Q: The target is a bacterial Activator of Hsp90 ATPase homologue 1/2-like C-terminal domain-containing protein: MNSTHTATPEFSITRTFDVPRELVWRAWTEEDQLAQWLRPFGVSTDSVAFDVRVGGRYSYTMTNDETGETFPTGGVFLEVEPMDRLVFTWGEPDAPVETAPVITLTFVANEPARTELVFHLRGFEGRPGDGFVYDGWDEALRNFGRHLAGEPLA

The starting design is a 63-residue minibinder: MLTRYELFNELARRFREAIERGDVEGAEEALREIAERLPSPSSFFPSRLKRRREERLERLRRR

Structure prediction before any mutation:
């Protein structure tokens, strides 16, 4: 038995940014910042509401800039360790917490002005170029890097 | 019984495997099943990414 009876699907994306860890953390936890970068290419994000505490809920709505189609998104914070670790469910806003995919962010600062972000998603299989969830988050994290650098987003 | 997320992962995996082996019919069926069984615009995928998958299939068809 191969596909459906094995381990829960998951993937990670690791990125390094030449900014202090505090700035990476704030960009992931402040609504005004999230509204700018939290989107794949060609997508707008609005209605951002983030109650960043254990048990707090968050939501945002993505809009395809070409078609006007909207994608409400959200979840619940499971762990909040400032500047170290953030764990939350991710998916449709009303997805049951027990079965929803889970994002784990790990913020590592081995140097004062440089931060490694490990983005881990449990609940989706993915690889570069497949046109699924991996590629969506890869694009969002590329916009995140541009946001931190003060550069125009794609 | 599969959750919506598990069903999506199974169909996405079938699409990827079909593309890898050059199986146009299998890739088409996988995308059709995604559209039929997970039709909501509130799914996890912006429309741009749906188009990327269709472009991969079109490249395969041209072979």

Where do they meet?

A: The binder's first helix lies along a target loop bearing Phe124 and Phe132. Its short third helix and the following loop reach the target's Trp90, Phe71 and the helix around Asp135. All structures and outcomes here are computed, and none has been checked by experiment. Each round edits the incumbent, the best binder so far.

Q: What do F15V, R16Q and R53N do?

A: The modelled interaction is essentially unchanged, so the starting design stays. Val15 still packs against the target's Phe132. Gln16 gives up salt bridges to target Glu125 and Asp130, but escapes Arg127's like charge and hydrogen-bonds to Asp130's backbone. Asn53 moves its hydrogen bond there from target Gly131. Losses and gains may cancel.

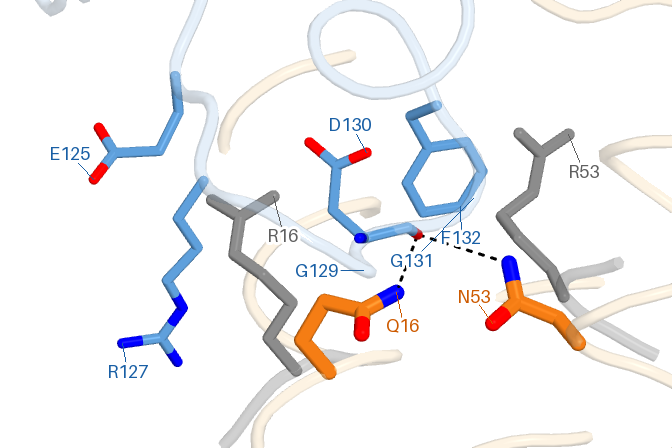
R16Q and R53N near target Glu125, Asp130 and Gly131, with old side chains gray, new ones orange and target residues blue. Throughout, dashed lines are the polar contacts of just the one model drawn; the description keeps to bonds found in a majority of the models.

Q: And S42T, F44Y and R48M?

A: The modelled interaction gets stronger, making this the incumbent. Tyr44, in the third helix, keeps phenylalanine's contacts with target Trp90, Gly91 and Phe124. Thr42 loses a hydrogen bond to target Glu92, and Met48 loses a salt bridge to Glu139, only grazing Phe41. These contacts don't explain the gain.

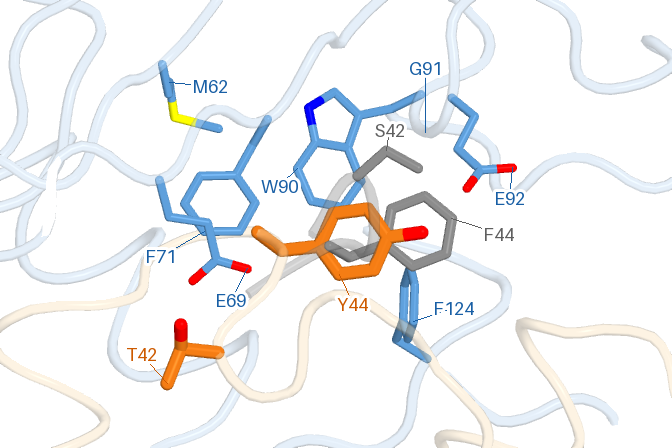
F44Y and S42T beside target Trp90, Glu92 and Phe124.

Q: What about P46M, L49A and K50F?

A: The calculation strongly favors them, and all are kept. Lys50, in the fourth helix, had no steady partner, whereas Phe50 lies against target Gly42, Val43, Asn64 and Glu66. Met46 reaches target Phe132 as well as Phe71, while Ala49 retains most of leucine's contacts. The binder's Tyr44 now hydrogen-bonds to Trp90's backbone, and its Met48 nestles against target Pro40, Trp90, Gly136 and Trp137. Added nonpolar burial probably helps, though no single edit can be credited.

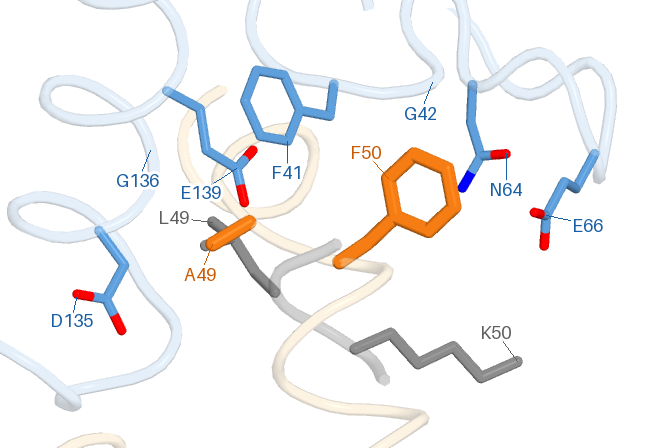
L49A and K50F near target Gly42, Asn64, Glu66 and Asp135.

Q: How do M48E, A49R and F50Y fare?

A: The modelled interaction gets much weaker, and they are dropped. The binder shifts: Glu48 leaves methionine's pocket, Tyr50 loses phenylalanine's patch, and Arg49 packs only against target Asp135. A tryptophan-lined pocket probably suits a charge poorly.

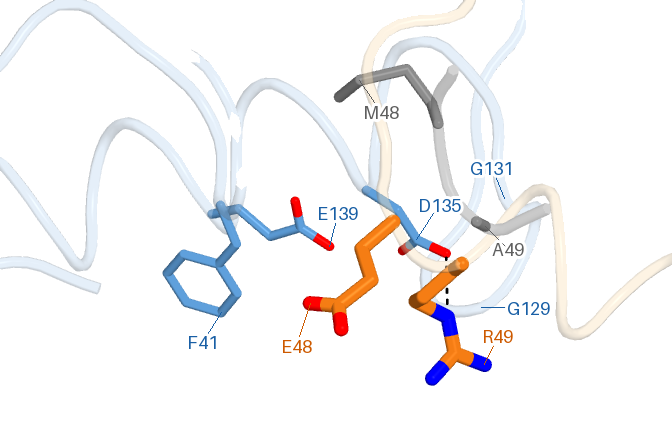
A49R and M48E near target Phe41, Asp135 and Glu139, with the old binder laid onto the new pose.

Q: What happens with M1G, R16S and M48R?

A: They are computed to be very unfavorable, so the incumbent stands. Position 1 has no steady contact either way, and Ser16 loses the salt bridge to target Glu125. The pose moves and Arg48 finds no lasting partner, again suggesting that the pocket matters.

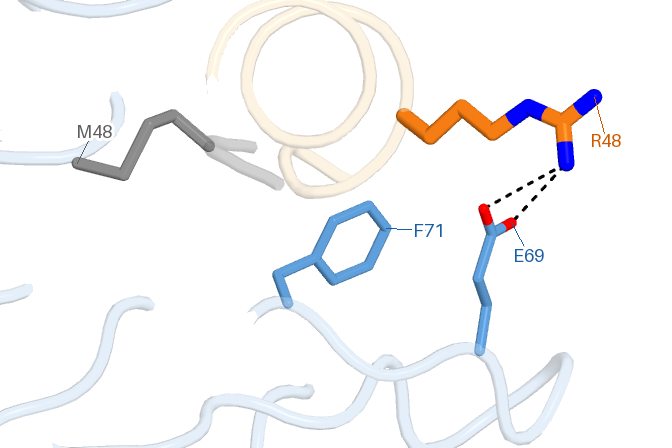
M48R with target Glu69 and Phe71, the old binder laid onto the new pose.

Q: And F45P, A49G and R56L?

A: This set is favored by the calculation and becomes the incumbent. Pro45 still packs against target Phe124, Gly49 only brushes the surface around Asp135, and Leu56 loses a hydrogen bond to Gly129's backbone. The binder's Arg52 loses salt bridges too, but its Met48 gains target Val133. Smaller neighbors may let that methionine settle in better.

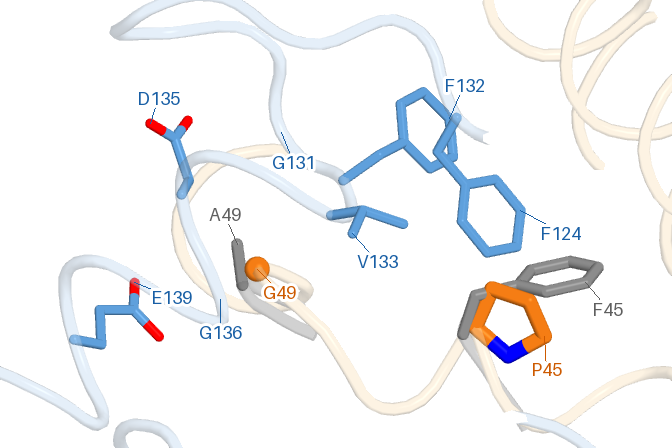
A49G and F45P near target Phe124, Val133 and Asp135.

Q: What do F8W, R13H and L31Y bring?

A: A weaker modelled interaction, so none is kept. In the first helix, Trp8 holds target Phe124 and Phe132 but loses Val133, and His13 forfeits the salt bridge to Glu125. Tyr31, in the second helix, loses leucine's contact with Phe132. Larger rings may fit this cluster less well.

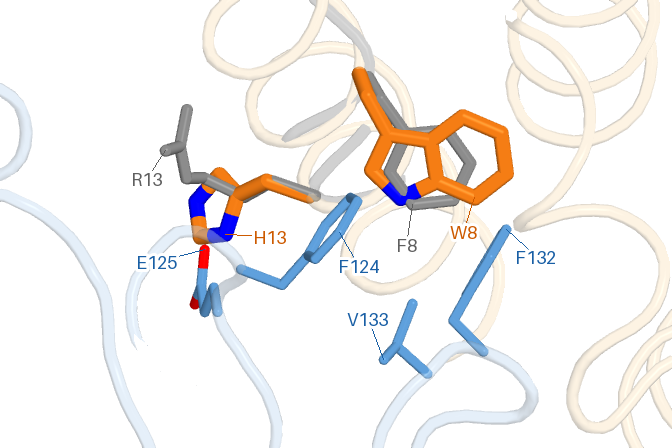
F8W and R13H beside target Phe124, Glu125, Phe132 and Val133.

Q: What about Y5F, E20Q and P45V?

A: The calculation strongly disfavors them, and the incumbent stays. Without its hydroxyl, Phe5 cannot hydrogen-bond to target Glu92, and it also loses Ala100. Neutral Gln20 loses the salt bridge to target Arg127. Val45 adds contact with Val133, so the missing polar links are the likelier cause.

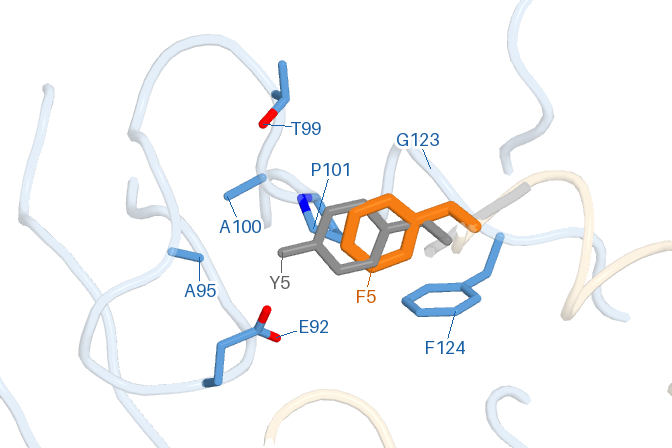
Y5F near target Glu92, Ala100, Pro101 and Phe124.

Q: How do R16S, M48R and F50Y do together?

A: The modelled interaction weakens sharply, and they are set aside. Arg48 keeps only target Pro40 from methionine's pocket, Tyr50 trades its patch for Thr67, and Ser16 loses the Glu125 salt bridge. The binder's Tyr44 also loses its hydrogen bond to Trp90, so the disruption seems to spread.

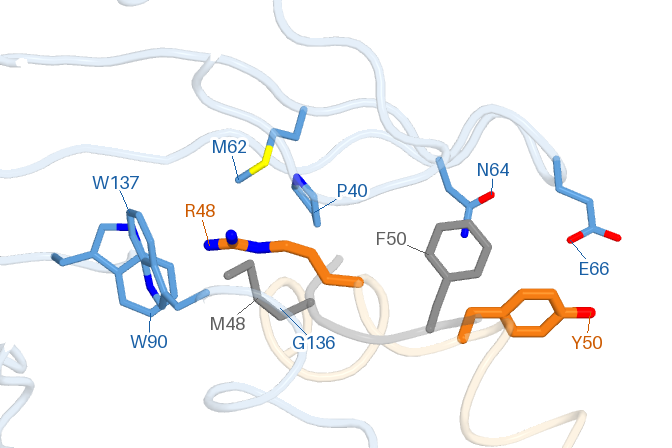
M48R and F50Y near target Pro40, Asn64, Trp90 and Trp137.

Q: And R4S, R16L and L31M?

A: The prediction is about level, leaving the incumbent in place. Ser4 and Leu16 surrender salt bridges to target Glu92 and Glu125. Leu16 picks up packing against Phe132, which Met31 now barely reaches. Those salt bridges appear replaceable.

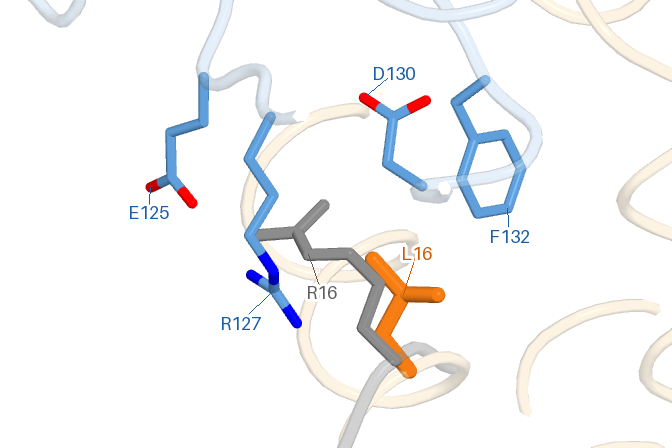
R16L among target Glu125, Arg127, Asp130 and Phe132.

Q: What follows from P41Y, P45Y and F50Y?

A: They are computed to be unfavorable and are not adopted. Tyr50 keeps phenylalanine's patch and even adds hydrogen bonds to target Gly42's backbone and Asn64. Tyr45 still meets Phe124, but Tyr41 only skims Glu92, and the binder's Met46 and Met48 lose target Phe71 and Val133, respectively. Bulky replacements for the prolines may unsettle the third helix.

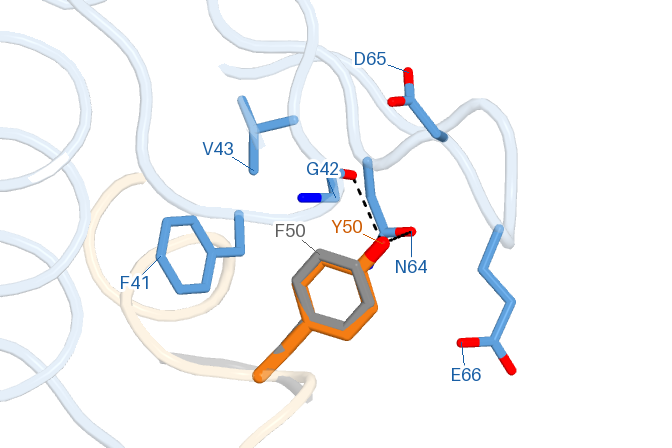
F50Y beside target Gly42, Val43, Asn64 and Glu66.

Q: What about A35L, M46P and M48R?

A: The modelled interaction gets far weaker, so the incumbent holds. Position 35 makes no steady contact before or after. In a shifted pose, Pro46 loses target Phe71 and Phe132. Arg48 forms a salt bridge with target Glu139, close to positively charged Arg142, apparently a poor exchange for methionine's burial.

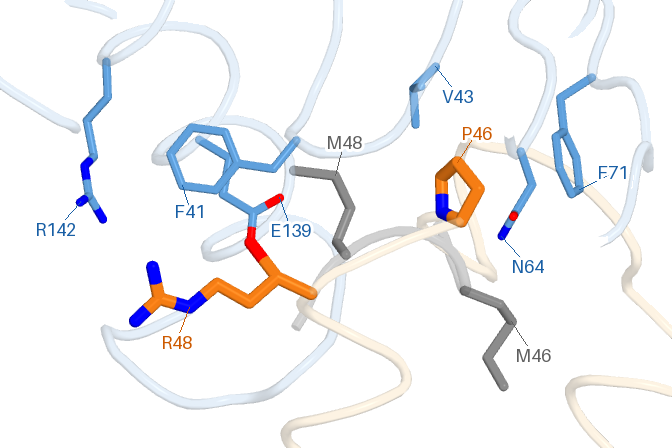
M48R and M46P near target Phe71, Glu139 and Arg142, with the old binder laid onto the new pose.

Q: And F8L, F50R and R53F?

A: These are heavily disfavored by the calculation and discarded. The binder shifts, Arg50 loses phenylalanine's whole patch, and Leu8 no longer reaches target Val133. Phe53 touches Phe132 but cannot replace arginine's hydrogen bond to Gly131's backbone. Any of these losses could contribute.

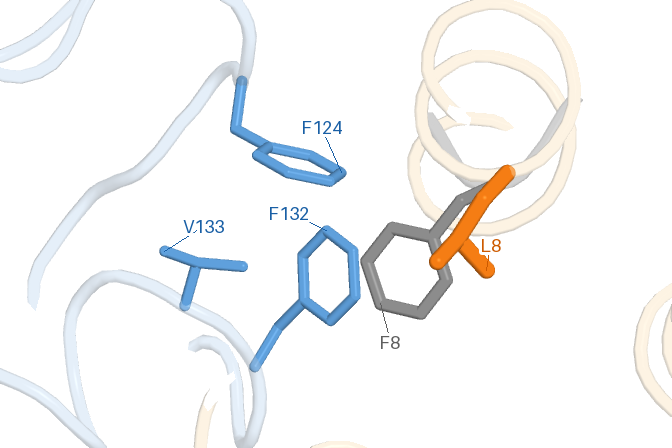
F8L against target Phe124, Phe132 and Val133.

Q: How do N9R, Y44F and S47R turn out?

A: They are computed to be highly unfavorable, and the incumbent remains. Arg9 and Arg47 gain salt bridges to target Glu125 and Glu69. However, Asn9's hydrogen bonds to the Gly123 and Glu125 backbone vanish, and Phe44 leaves tyrosine's place by Trp90 for Phe71. Exposed salt bridges probably cannot replace these closely fitted contacts.

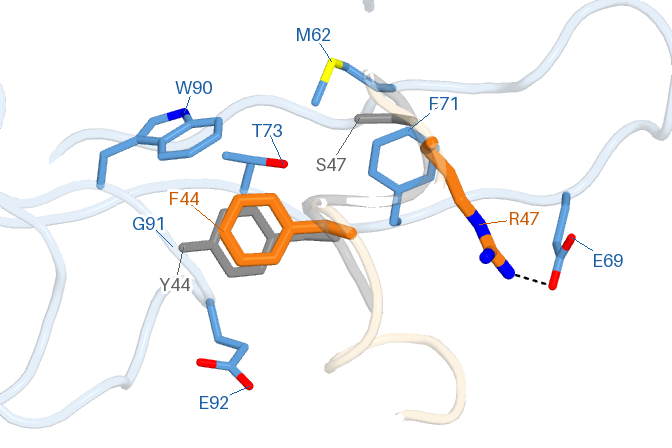
Y44F and S47R near target Glu69, Phe71 and Trp90.

Q: What do S43Y, G49A and E54R do?

A: The modelled interaction gets weaker, so they go no further. Tyr43, like serine, only brushes the target. Ala49 restores packing against target Gly131, Phe132 and Asp135, and Arg54 turns a like-charge pairing with Glu66 into a salt bridge. Those local changes don't explain the decline, though the binder's Tyr5, Asn9 and Pro41 lose some packing.

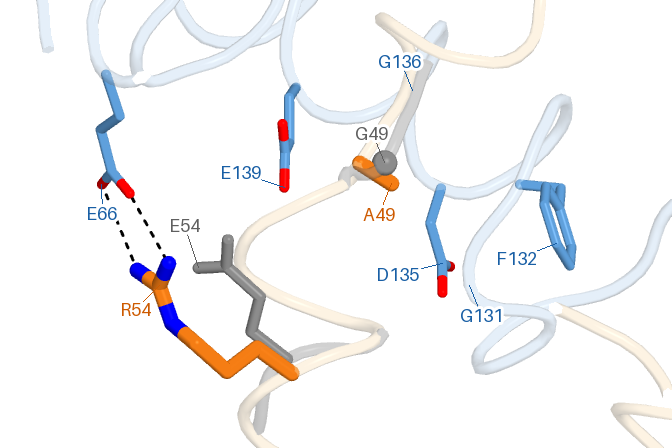
G49A and E54R near target Glu66, Phe132 and Asp135.

Q: And N9Q, F15I and R16K?

A: The calculation strongly disfavors them, and they are dropped. It cannot place the binder reliably, so the new contacts are unknown. The original residues held the target's Gly123 to Phe132 loop. Since positions 15 and 16 tolerated other edits, the longer Gln9 is a suspect, possibly missing asparagine's backbone hydrogen bonds.

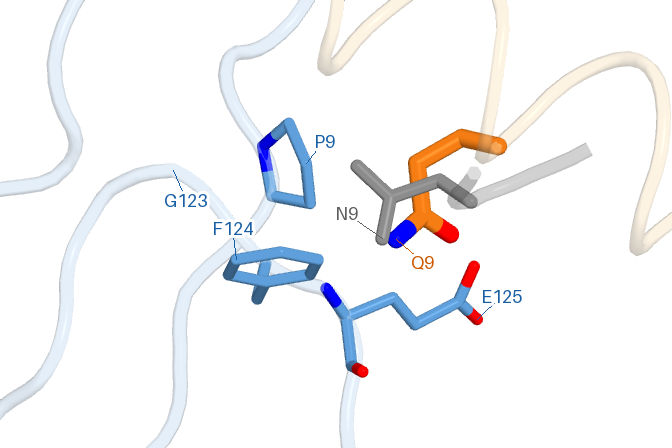
N9Q beside target Gly123, Phe124 and Glu125.

Q: What about N9E, F15L and M48W?

A: The modelled interaction is much weaker, again without a trustworthy pose, and the incumbent stays. Glu9 cannot donate asparagine's hydrogen bonds, Leu15 removes a ring from beside target Phe132, and Trp48 may be too large for methionine's pocket. These explanations remain conjecture.

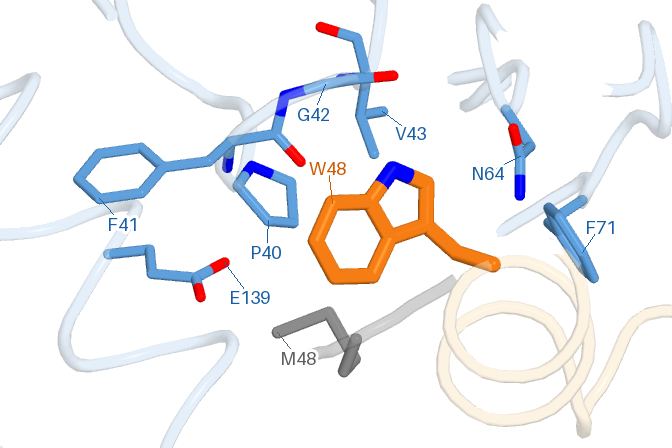
M48W near target Pro40, Phe41 and Glu139, with the variant laid onto the earlier design's pose.

Q: How do S43A, M48R and F50Y fare?

A: They are computed to be very unfavorable and are not kept. Position 43 touches the target only lightly either way. As the pose shifts, Arg48 merely grazes target Phe41 and Glu139, and Tyr50 has no steady contact. Losing both nonpolar anchors probably explains it.

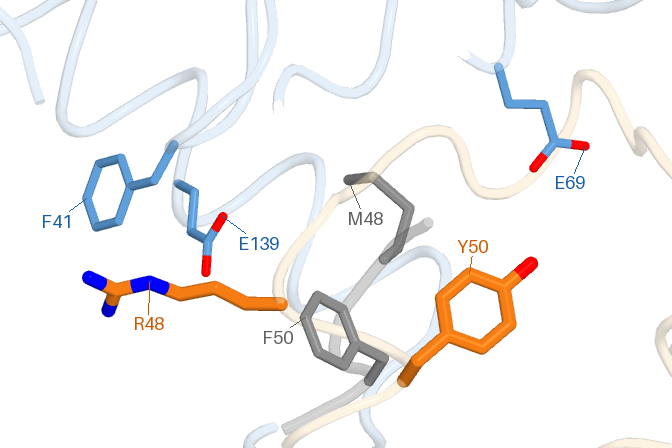
M48R and F50Y near target Phe41, Glu69 and Glu139, with the old binder laid onto the new pose.

Q: Which design is best overall?

A: The one carrying S42T, F44Y, F45P, P46M, R48M, L49A then A49G, K50F and R56L. Its predicted interface is confident and far better than the starting design's: MLTRYELFNELARRFREAIERGDVEGAEEALREIAERLPSPTSYPMSMGFRRREELLERLRRR

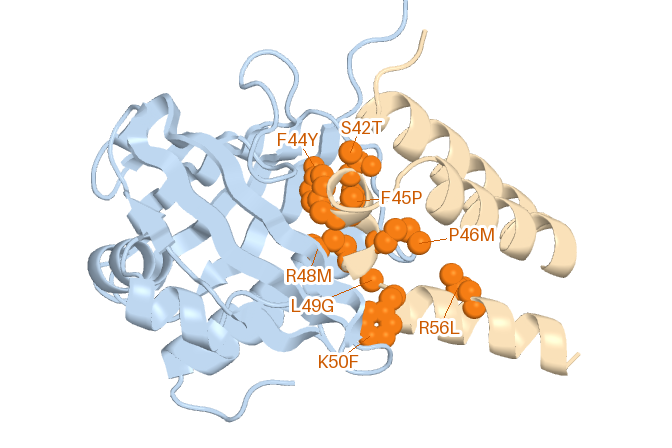
The final complex, with the target pale blue, the binder pale orange and side chains that differ from the start as orange spheres.

Q: What does this target want from a binder?

A: The predictions favor well-fitted nonpolar anchors: flexible Met48 in the pocket by target Trp90 and Trp137, aromatic Phe50 against Gly42 and Val43, Met46 between Phe71 and Phe132, and Phe8 against Phe124 and Phe132. They also favor precise hydrogen bonds, from binder Asn9 and Tyr44 to the target backbone and from Tyr5 to target Glu92. Compact residues suit binder positions 45 and 49, while 4 and 16 appear tolerant.

The calculation argues against charge at 48 or 50, tryptophan at 48, replacing Asn9, and trading buried packing for surface salt bridges. Because edits always came in groups, each preference is an inference, best supported at position 48.